The target is a putative transposase from Pseudomonadota, and the binder is a 64-residue minibinder.

Target sequence: MPDYRRFRVPGGTYFFTVNLLERRLDLLVRHVDALRAAVRATRRDRPFHIDAWVVLPDHMHCVWTLPPGDDDYSNRWKAIKIRFAQALPRTERRSKVRIERGERGIWQRRFWEHTIRDETNYARHIDYVHWNPVKHGHVQQVKDWPYSSFHRYVKQGFYPSDWSGEPDFMKTEDWGKEQTESTMRSKKAER

Starting binder: MMTKEEIRKELKELEKELIREYREARASGASDKIYYKLLFLFGIIDYILEVVLPDDDDDDDDDF

The predicted pose of the binder on its target:
């Protein structure tokens, strides 16, 4: 009936999970300044809003909102991945041989994408992003993870600083089903 | 006609009002619908302030 999901813009609002190729590494946090610079440069070239973002050692989650008429999150991710990989010190290079693509050997080719459908879906994904470091066992409290948009939301007054992070909706079968229905995007986005 | 600076100021004030309403709704046990709407409206305003009417490099809007 109503399709308020398209009210945001043709570009829409999206949730992403993006992984390192080698999940045992901690490159994202060890080189978080390079990641931040890659994202800043990409946002300058192709504007978008980061509604929420959390960086874990081997993967990240975020919610983005793209401008009207622009649904090209694929090229934005491509630029970020290339810029990050190219900024890494030589001591972090993988075994050398396929560097000509810049990002190959650092990132998984695919990433997970979920198009945000409505206000409830939006709010749940914002909370999920911020709770994630506790979910993965990196910290006991959300406030203790430094690489998170959570701190911006606390400064603005939206979350209490001691927010516990585990919303009741994450225990429901509806949420579990929705997470399973997320789609592995776009094997081409990384190429 | 409002200038870009005046529009940004009004949107920031609206953001503060939405945050206040969110806190009150949460404290009073209001329905989840109200929480979701307020967070969503906050997201829209934040998008406008960051993408549509950006303040050129005057801030430290890096999340970390």
């Amino acid at each position: 009936m109503p399709d308020y999901r398209r009210f945001r813009v043709p570009g829409g609002t999206y949730f992403f999970t993006v992984n390192l190729l080698e999940r045992r590494l901690d490159l994202l946090v060890r080189h978080v300044d390079a990641l931040r610079a890659a994202v800043r440069a990409t946002r300058r070239d192709r504007p978008f809003h980061i509604d929420a973002w959390v960086v874990l050692p081997d993967h990240m989650h975020c919610v983005w909102t793209l401008p009207p008429g622009d649904d090209d999150y694929s090229n934005r991710w491509k630029a970020i991945k290339i810029r990050f990989a190219q900024a890494l010190p030589r001591t972090e290079r993988r075994s050398k041989v396929r560097i000509e693509r810049g990002e190959r050997g650092i990132w998984q080719r695919r990433f997970w994408e979920h198009t945000i459908r409505d206000e409830t879906n939006y709010a749940r994904h914002i909370d999920y992003v911020h709770w994630n470091p506790v979910k993965h066992g990196h910290v006991q409290q959300v406030k203790d993870w430094p690489y998170s948009s959570f701190h911006r939301y606390v400064k603005q007054g939206f979350y209490p600083s001691d927010w516990s992070g585990e919303p009741d909706f994450m225990k429901t079968e509806d949420w579990g089903k929705e997470q399973t229905e997320s789609t592995m995007r776009s094997k081409k986005a990384e190429r | 006609m409002m200038t870009k600076e005046e529009i940004r100021k009004e949107l920031k004030e609206l953001e503060k009002e939405l945050i206040r309403e969110y806190r009150e709704a949460r404290a009073s046990g209001a329905s989840d619908k109200i929480y979701y709407k307020l967070l969503f409206l906050f997201g829209i305003i934040d998008y406008i302030l960051e993408v549509v009417l950006p303040d050129d490099d005057d801030d430290d809007d890096d999340d970390f």

The binder's two helices lie across a site running from target H49 and T65 to Y122 and F158. Its acidic tail reaches target R36, R40 and R152, beside a hydrophobic patch around W53. All structures and binding outcomes here are predictions drawn from a modeled interface, not measurements.

## Step 1: R23Y and F64Q

Problem: Binder R23 grazes target G157, while the terminal F64 nestles among target V32, R36, W53, V55, Y147 and S148. With R23Y and F64Q, would you expect a stronger or weaker binder?

Solution: Weaker, by prediction. Y23 only skims target residues 157–160, and Q64 leaves the hydrophobic patch. Losing the ring's burial is a plausible cause, though the pair's effects cannot be separated here.

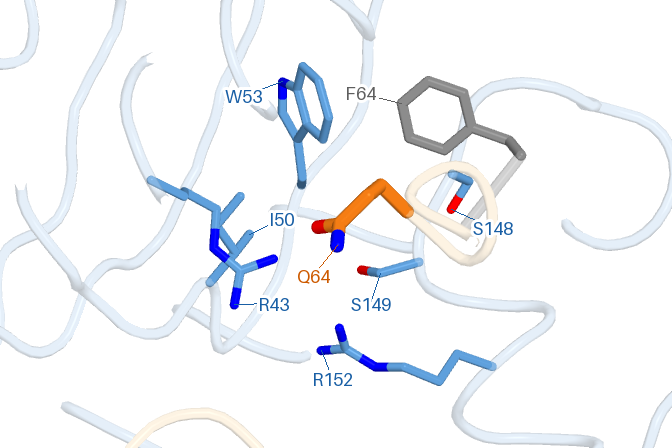
F64Q near target W53, S148 and R152, with the old binder laid onto the new pose (old side chain gray, new orange, target blue). Only one of the repeated predictions is pictured each time, with dashes for its possible hydrogen bonds; the discussion ignores those that don't recur across predictions.

## Step 2: L39K and F40D

Problem: On binder helix 2, L39 rests against target Y122, A123, I126, Y153 and F158, and F40 against F7, R8, E119 and Y122. How does binding shift, if at all, with L39K and F40D?

Solution: Predicted binding shifts sharply downward, and no reliable pose emerges. Burying charges against this largely nonpolar surface is probably costly.

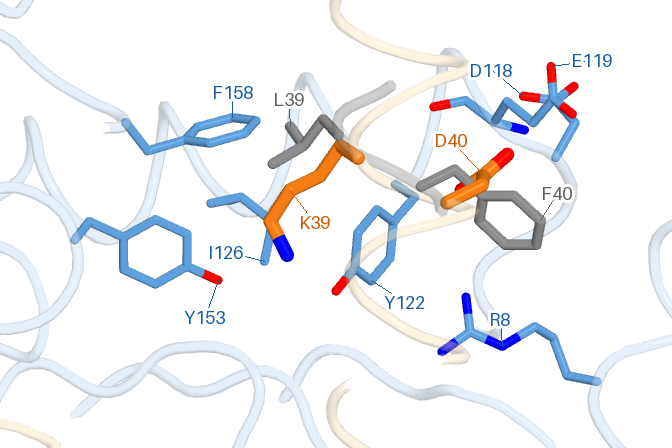
L39K and F40D laid onto the earlier pose, near target E119, Y122 and F158.

## Step 3: Y22H

Problem: Y22, on binder helix 1, leans on target F158. Would the Y22H variant lose grip?

Solution: No, its modeled grip stays about the same. H22 still meets F158 and adds a hydrogen bond to its backbone, perhaps offsetting the smaller ring. The starting design remains the running best.

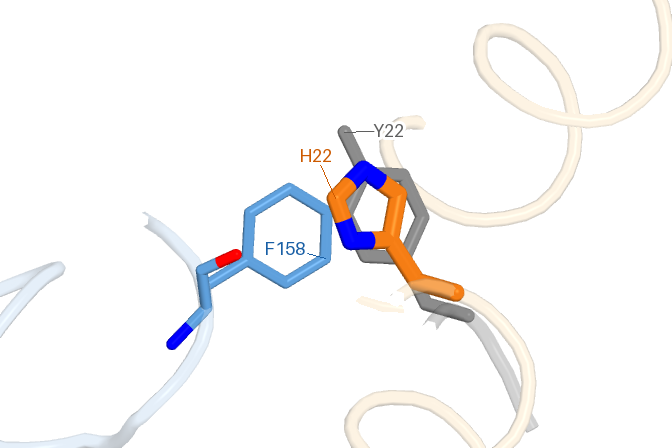
Y22H beside target F158.

## Step 4: Y47M

Problem: Y47, on binder helix 2, lies against the target's strand residues H49 and T65. Any binding benefit from Y47M?

Solution: Yes, a predicted benefit, and Y47M joins the running best. M47 keeps both partners, and its flexible chain may fit them better than a rigid ring. Elsewhere, binder D63 gains a salt bridge to target R43, while binder D46 loses one to target R152.

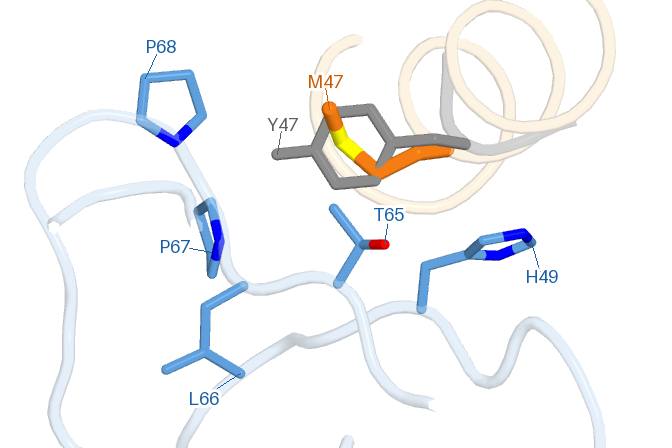
Y47M beside target H49 and T65.

## Step 5: M47H

Problem: Binder M47 now occupies that spot on target H49 and T65. Does M47H improve binding, or is it a liability?

Solution: It's a predicted liability. H47 touches the same pair, but a polar ring may conform to them less well.

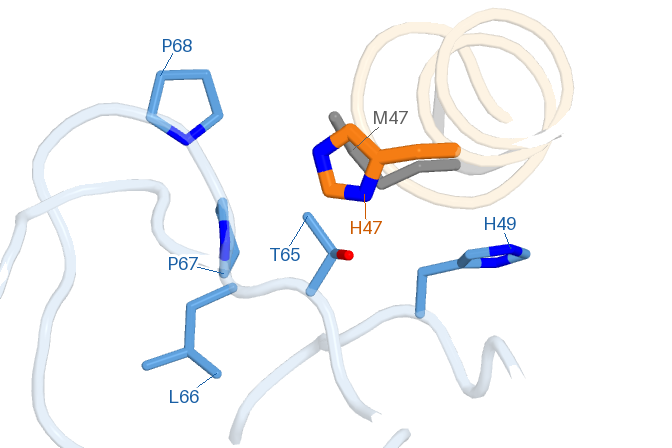
M47H near target H49, T65 and P67.

## Step 6: M47L

Problem: Suppose the binder methionine on target H49 and T65 becomes leucine. Would you call M47L a stronger or weaker binder?

Solution: Weaker, as modeled. Both contacts persist, so hydrophobicity alone seems insufficient, and leucine's branching may matter.

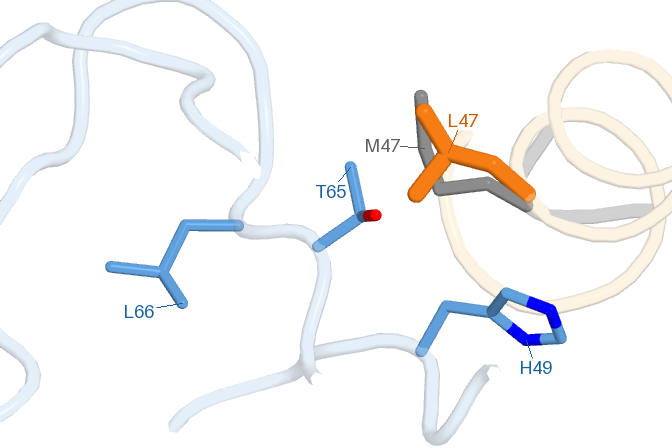
M47L near target H49, T65 and L66.

## Step 7: F40A and F64Y

Problem: Binder F40 now contacts target E119 and Y122, and binder F64 occupies the patch around target W53. Can you tell how binding shifts with F40A and F64Y?

Solution: It shifts downward in the prediction. A40 retains only E119, and Y64 finds no lasting contact. Alanine is probably too short to reach Y122, and tyrosine's hydroxyl may be unwelcome in the nonpolar patch. Either could explain the decline.

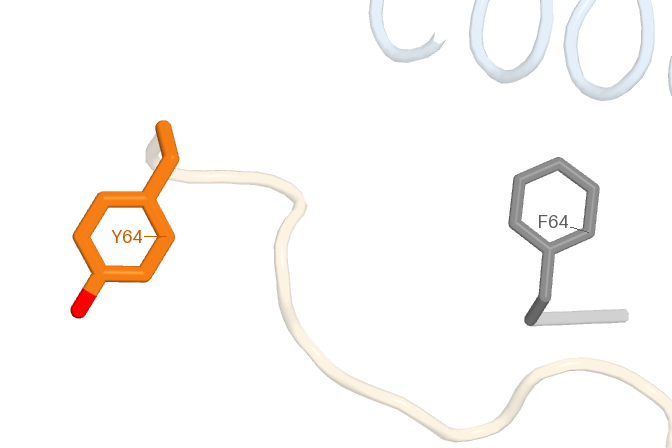
F64Y, with the old binder laid onto the new pose and no target residue close enough to draw.

## Step 8: E50Y

Problem: E50, on binder helix 2, forms a salt bridge with target R43 and a hydrogen bond with target H49. Would E50Y loosen the grip?

Solution: No, the computed grip is comparable, and the running best keeps E50. Y50 has no consistent partner, which suggests that glutamate's polar bonds add little overall, perhaps because water competes for them.

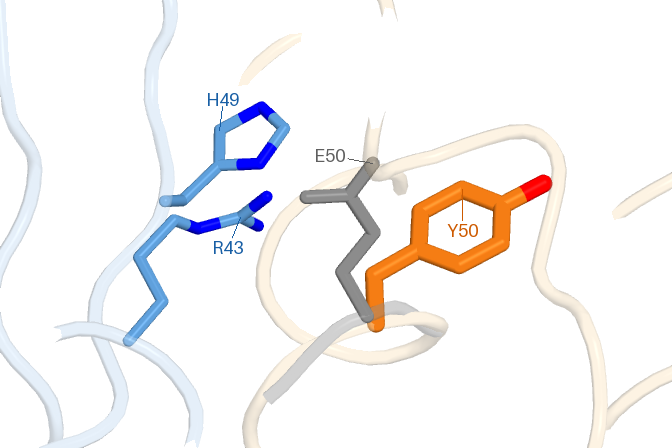
E50Y near target R43 and H49.

## Step 9: F40D

Problem: Consider binder F40 again, against target E119 and Y122. Any binding benefit from F40D alone?

Solution: None. It's a large predicted liability, leaving no dependable pose even with binder L39 intact. The likely reason is that aspartate removes the ring from Y122 while bringing negative charge beside E119.

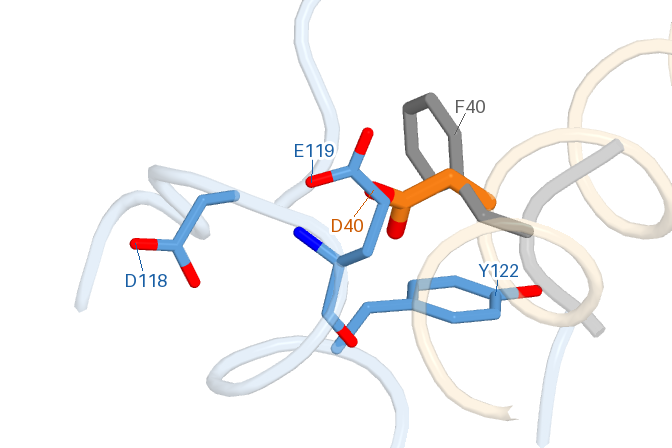
F40D laid onto the earlier pose, near target D118, E119 and Y122.

## Step 10: R23Y

Problem: R23, on binder helix 1, brushes target Q156 and G157. Does R23Y by itself improve binding, or is it a liability?

Solution: The prediction makes it a liability, so it may have contributed in step 1. Y23 still brushes G157, and such faint contacts do not explain the loss.

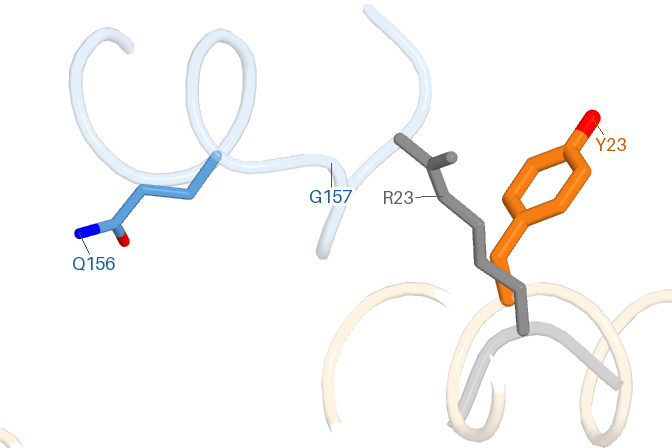
R23Y near target Q156 and G157.

## Step 11: I19L and M47Y

Problem: I19, on binder helix 1, sits against target Q156 and F158, and binder M47 against target H49 and T65. Would I19L with M47Y give a stronger or weaker binder?

Solution: A far weaker one, by prediction. L19 trades target F158 for G157, while Y47 extends its contacts to target L66 and P67. Tyrosine already trails methionine in step 4, but the wider gap here suggests that I19L also carries a cost.

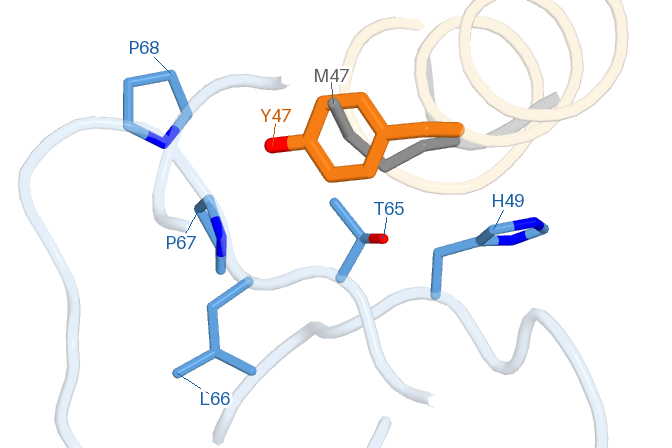
M47Y among target H49, T65, L66 and P67.

## Step 12: F42H and G43V

Problem: On binder helix 2, F42 presses against target Q156 and F158, while G43 just reaches target H49, D51 and Y122. Which way, if any, does binding shift with F42H and G43V?

Solution: Modeled binding shifts steeply downward. H42 keeps only F158, V43 meets D51 and Y122, and binder M47 loses target T65. Valine may wedge the helix away, or histidine may supply too little nonpolar surface. Neither is tested alone.

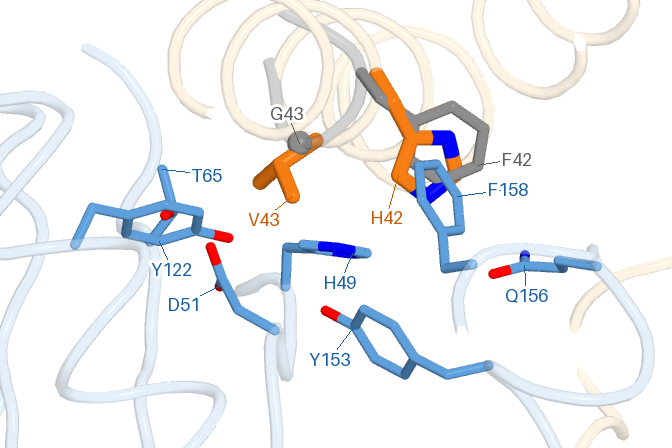
F42H and G43V near target D51, Y122, Q156 and F158.

## Step 13: M47V

Problem: Return to binder M47, resting on target H49 and T65. Would M47V cost the binder any grip?

Solution: Yes, its grip is expected to loosen. V47 retains both neighbors, but a short, branched side chain probably fits them less closely.

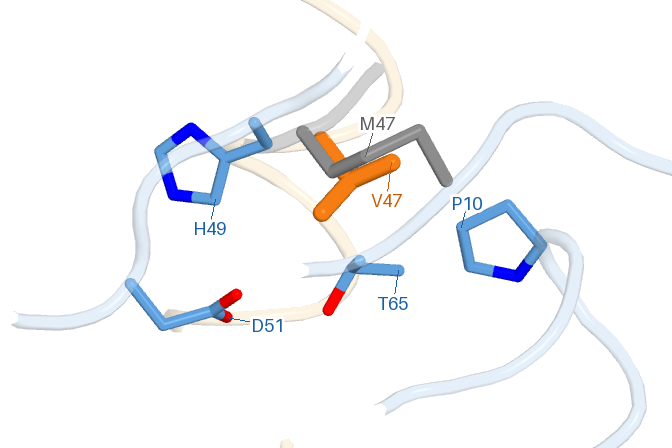
M47V near target H49, D51 and T65.

## Step 14: K37G and D61L

Problem: K37, on binder helix 2, lies against target E119, while D61, in the binder's tail, has no regular partner. Any binding benefit from K37G with D61L?

Solution: Yes, a predicted benefit, and both substitutions enter the running best. G37 scarcely reaches E119, and L61 makes no persistent contact. Binder F64, however, gains target L35 and V39 while losing Y147. The tail may be seating better, but neither substitution can take the credit alone.

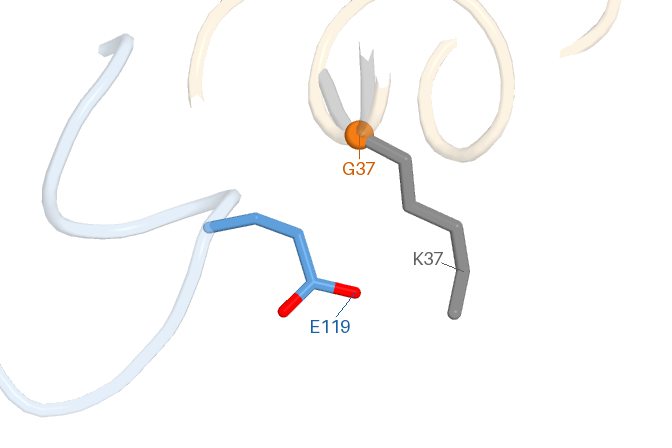
K37G beside target E119.

## Step 15: G43D and D46H

Problem: On binder helix 2, G43 lightly touches target H49, D51 and Y122, and D46 rests on and hydrogen-bonds to H49. Does G43D with D46H improve binding, or is it a liability?

Solution: It's a severe predicted liability, with no trustworthy pose. D43 might crowd the interface and repel target D51, while H46 might forfeit the hydrogen bond. Their separate effects are unknown.

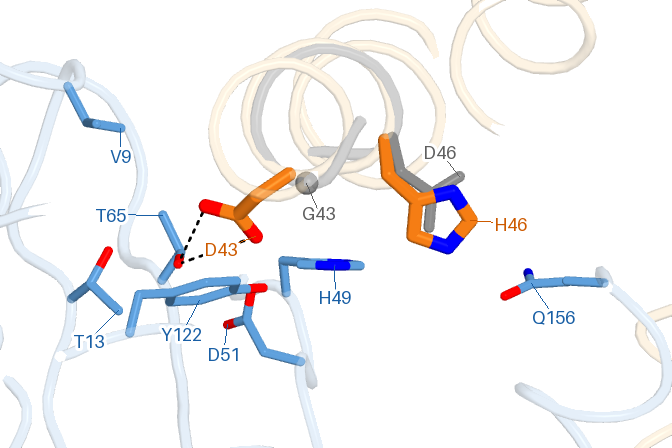
G43D and D46H laid onto the earlier pose, near target H49, D51 and Y122.

## What the target wants

The overall best design carries K37G, Y47M and D61L, and is predicted to bind far better than the start.

Final binder: MMTKEEIRKELKELEKELIREYREARASGASDKIYYGLLFLFGIIDMILEVVLPDDDDDDLDDF

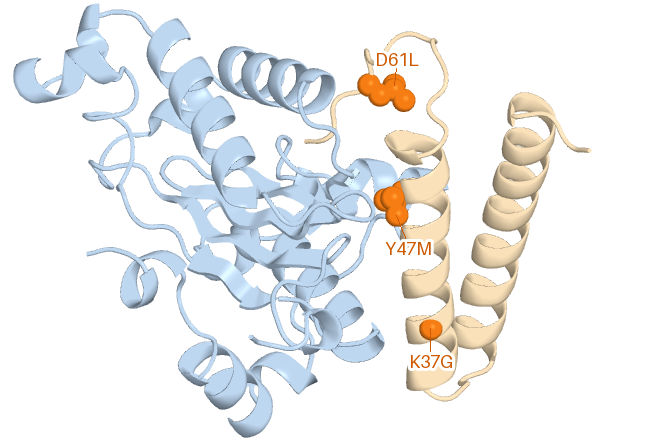
The final complex, with the target pale blue, the binder pale orange and the substituted side chains as orange spheres.

The predictions favor a largely hydrophobic interface. Binder I19, Y22 and F42 gather around target F158, with histidine tolerated at 22. Binder Y36, L39 and F40 cover the target helix bearing Y122. At binder position 47, flexible, unbranched methionine does better than tyrosine, histidine, leucine or valine. In the tail, F64 holds a hydrophobic patch that the glutamine and tyrosine variants vacate, while D62 and D63 pair with target arginines. Binder G37 and L61 are favored as a pair, and the E50 salt bridge appears dispensable.

The predictions argue directly against aspartate at binder position 40 and tyrosine at 23. More tentatively, since the evidence comes from paired substitutions, they favor keeping I19, F42 and D46, and avoiding charge at 39, polar groups at 64, and bulk or charge at 43.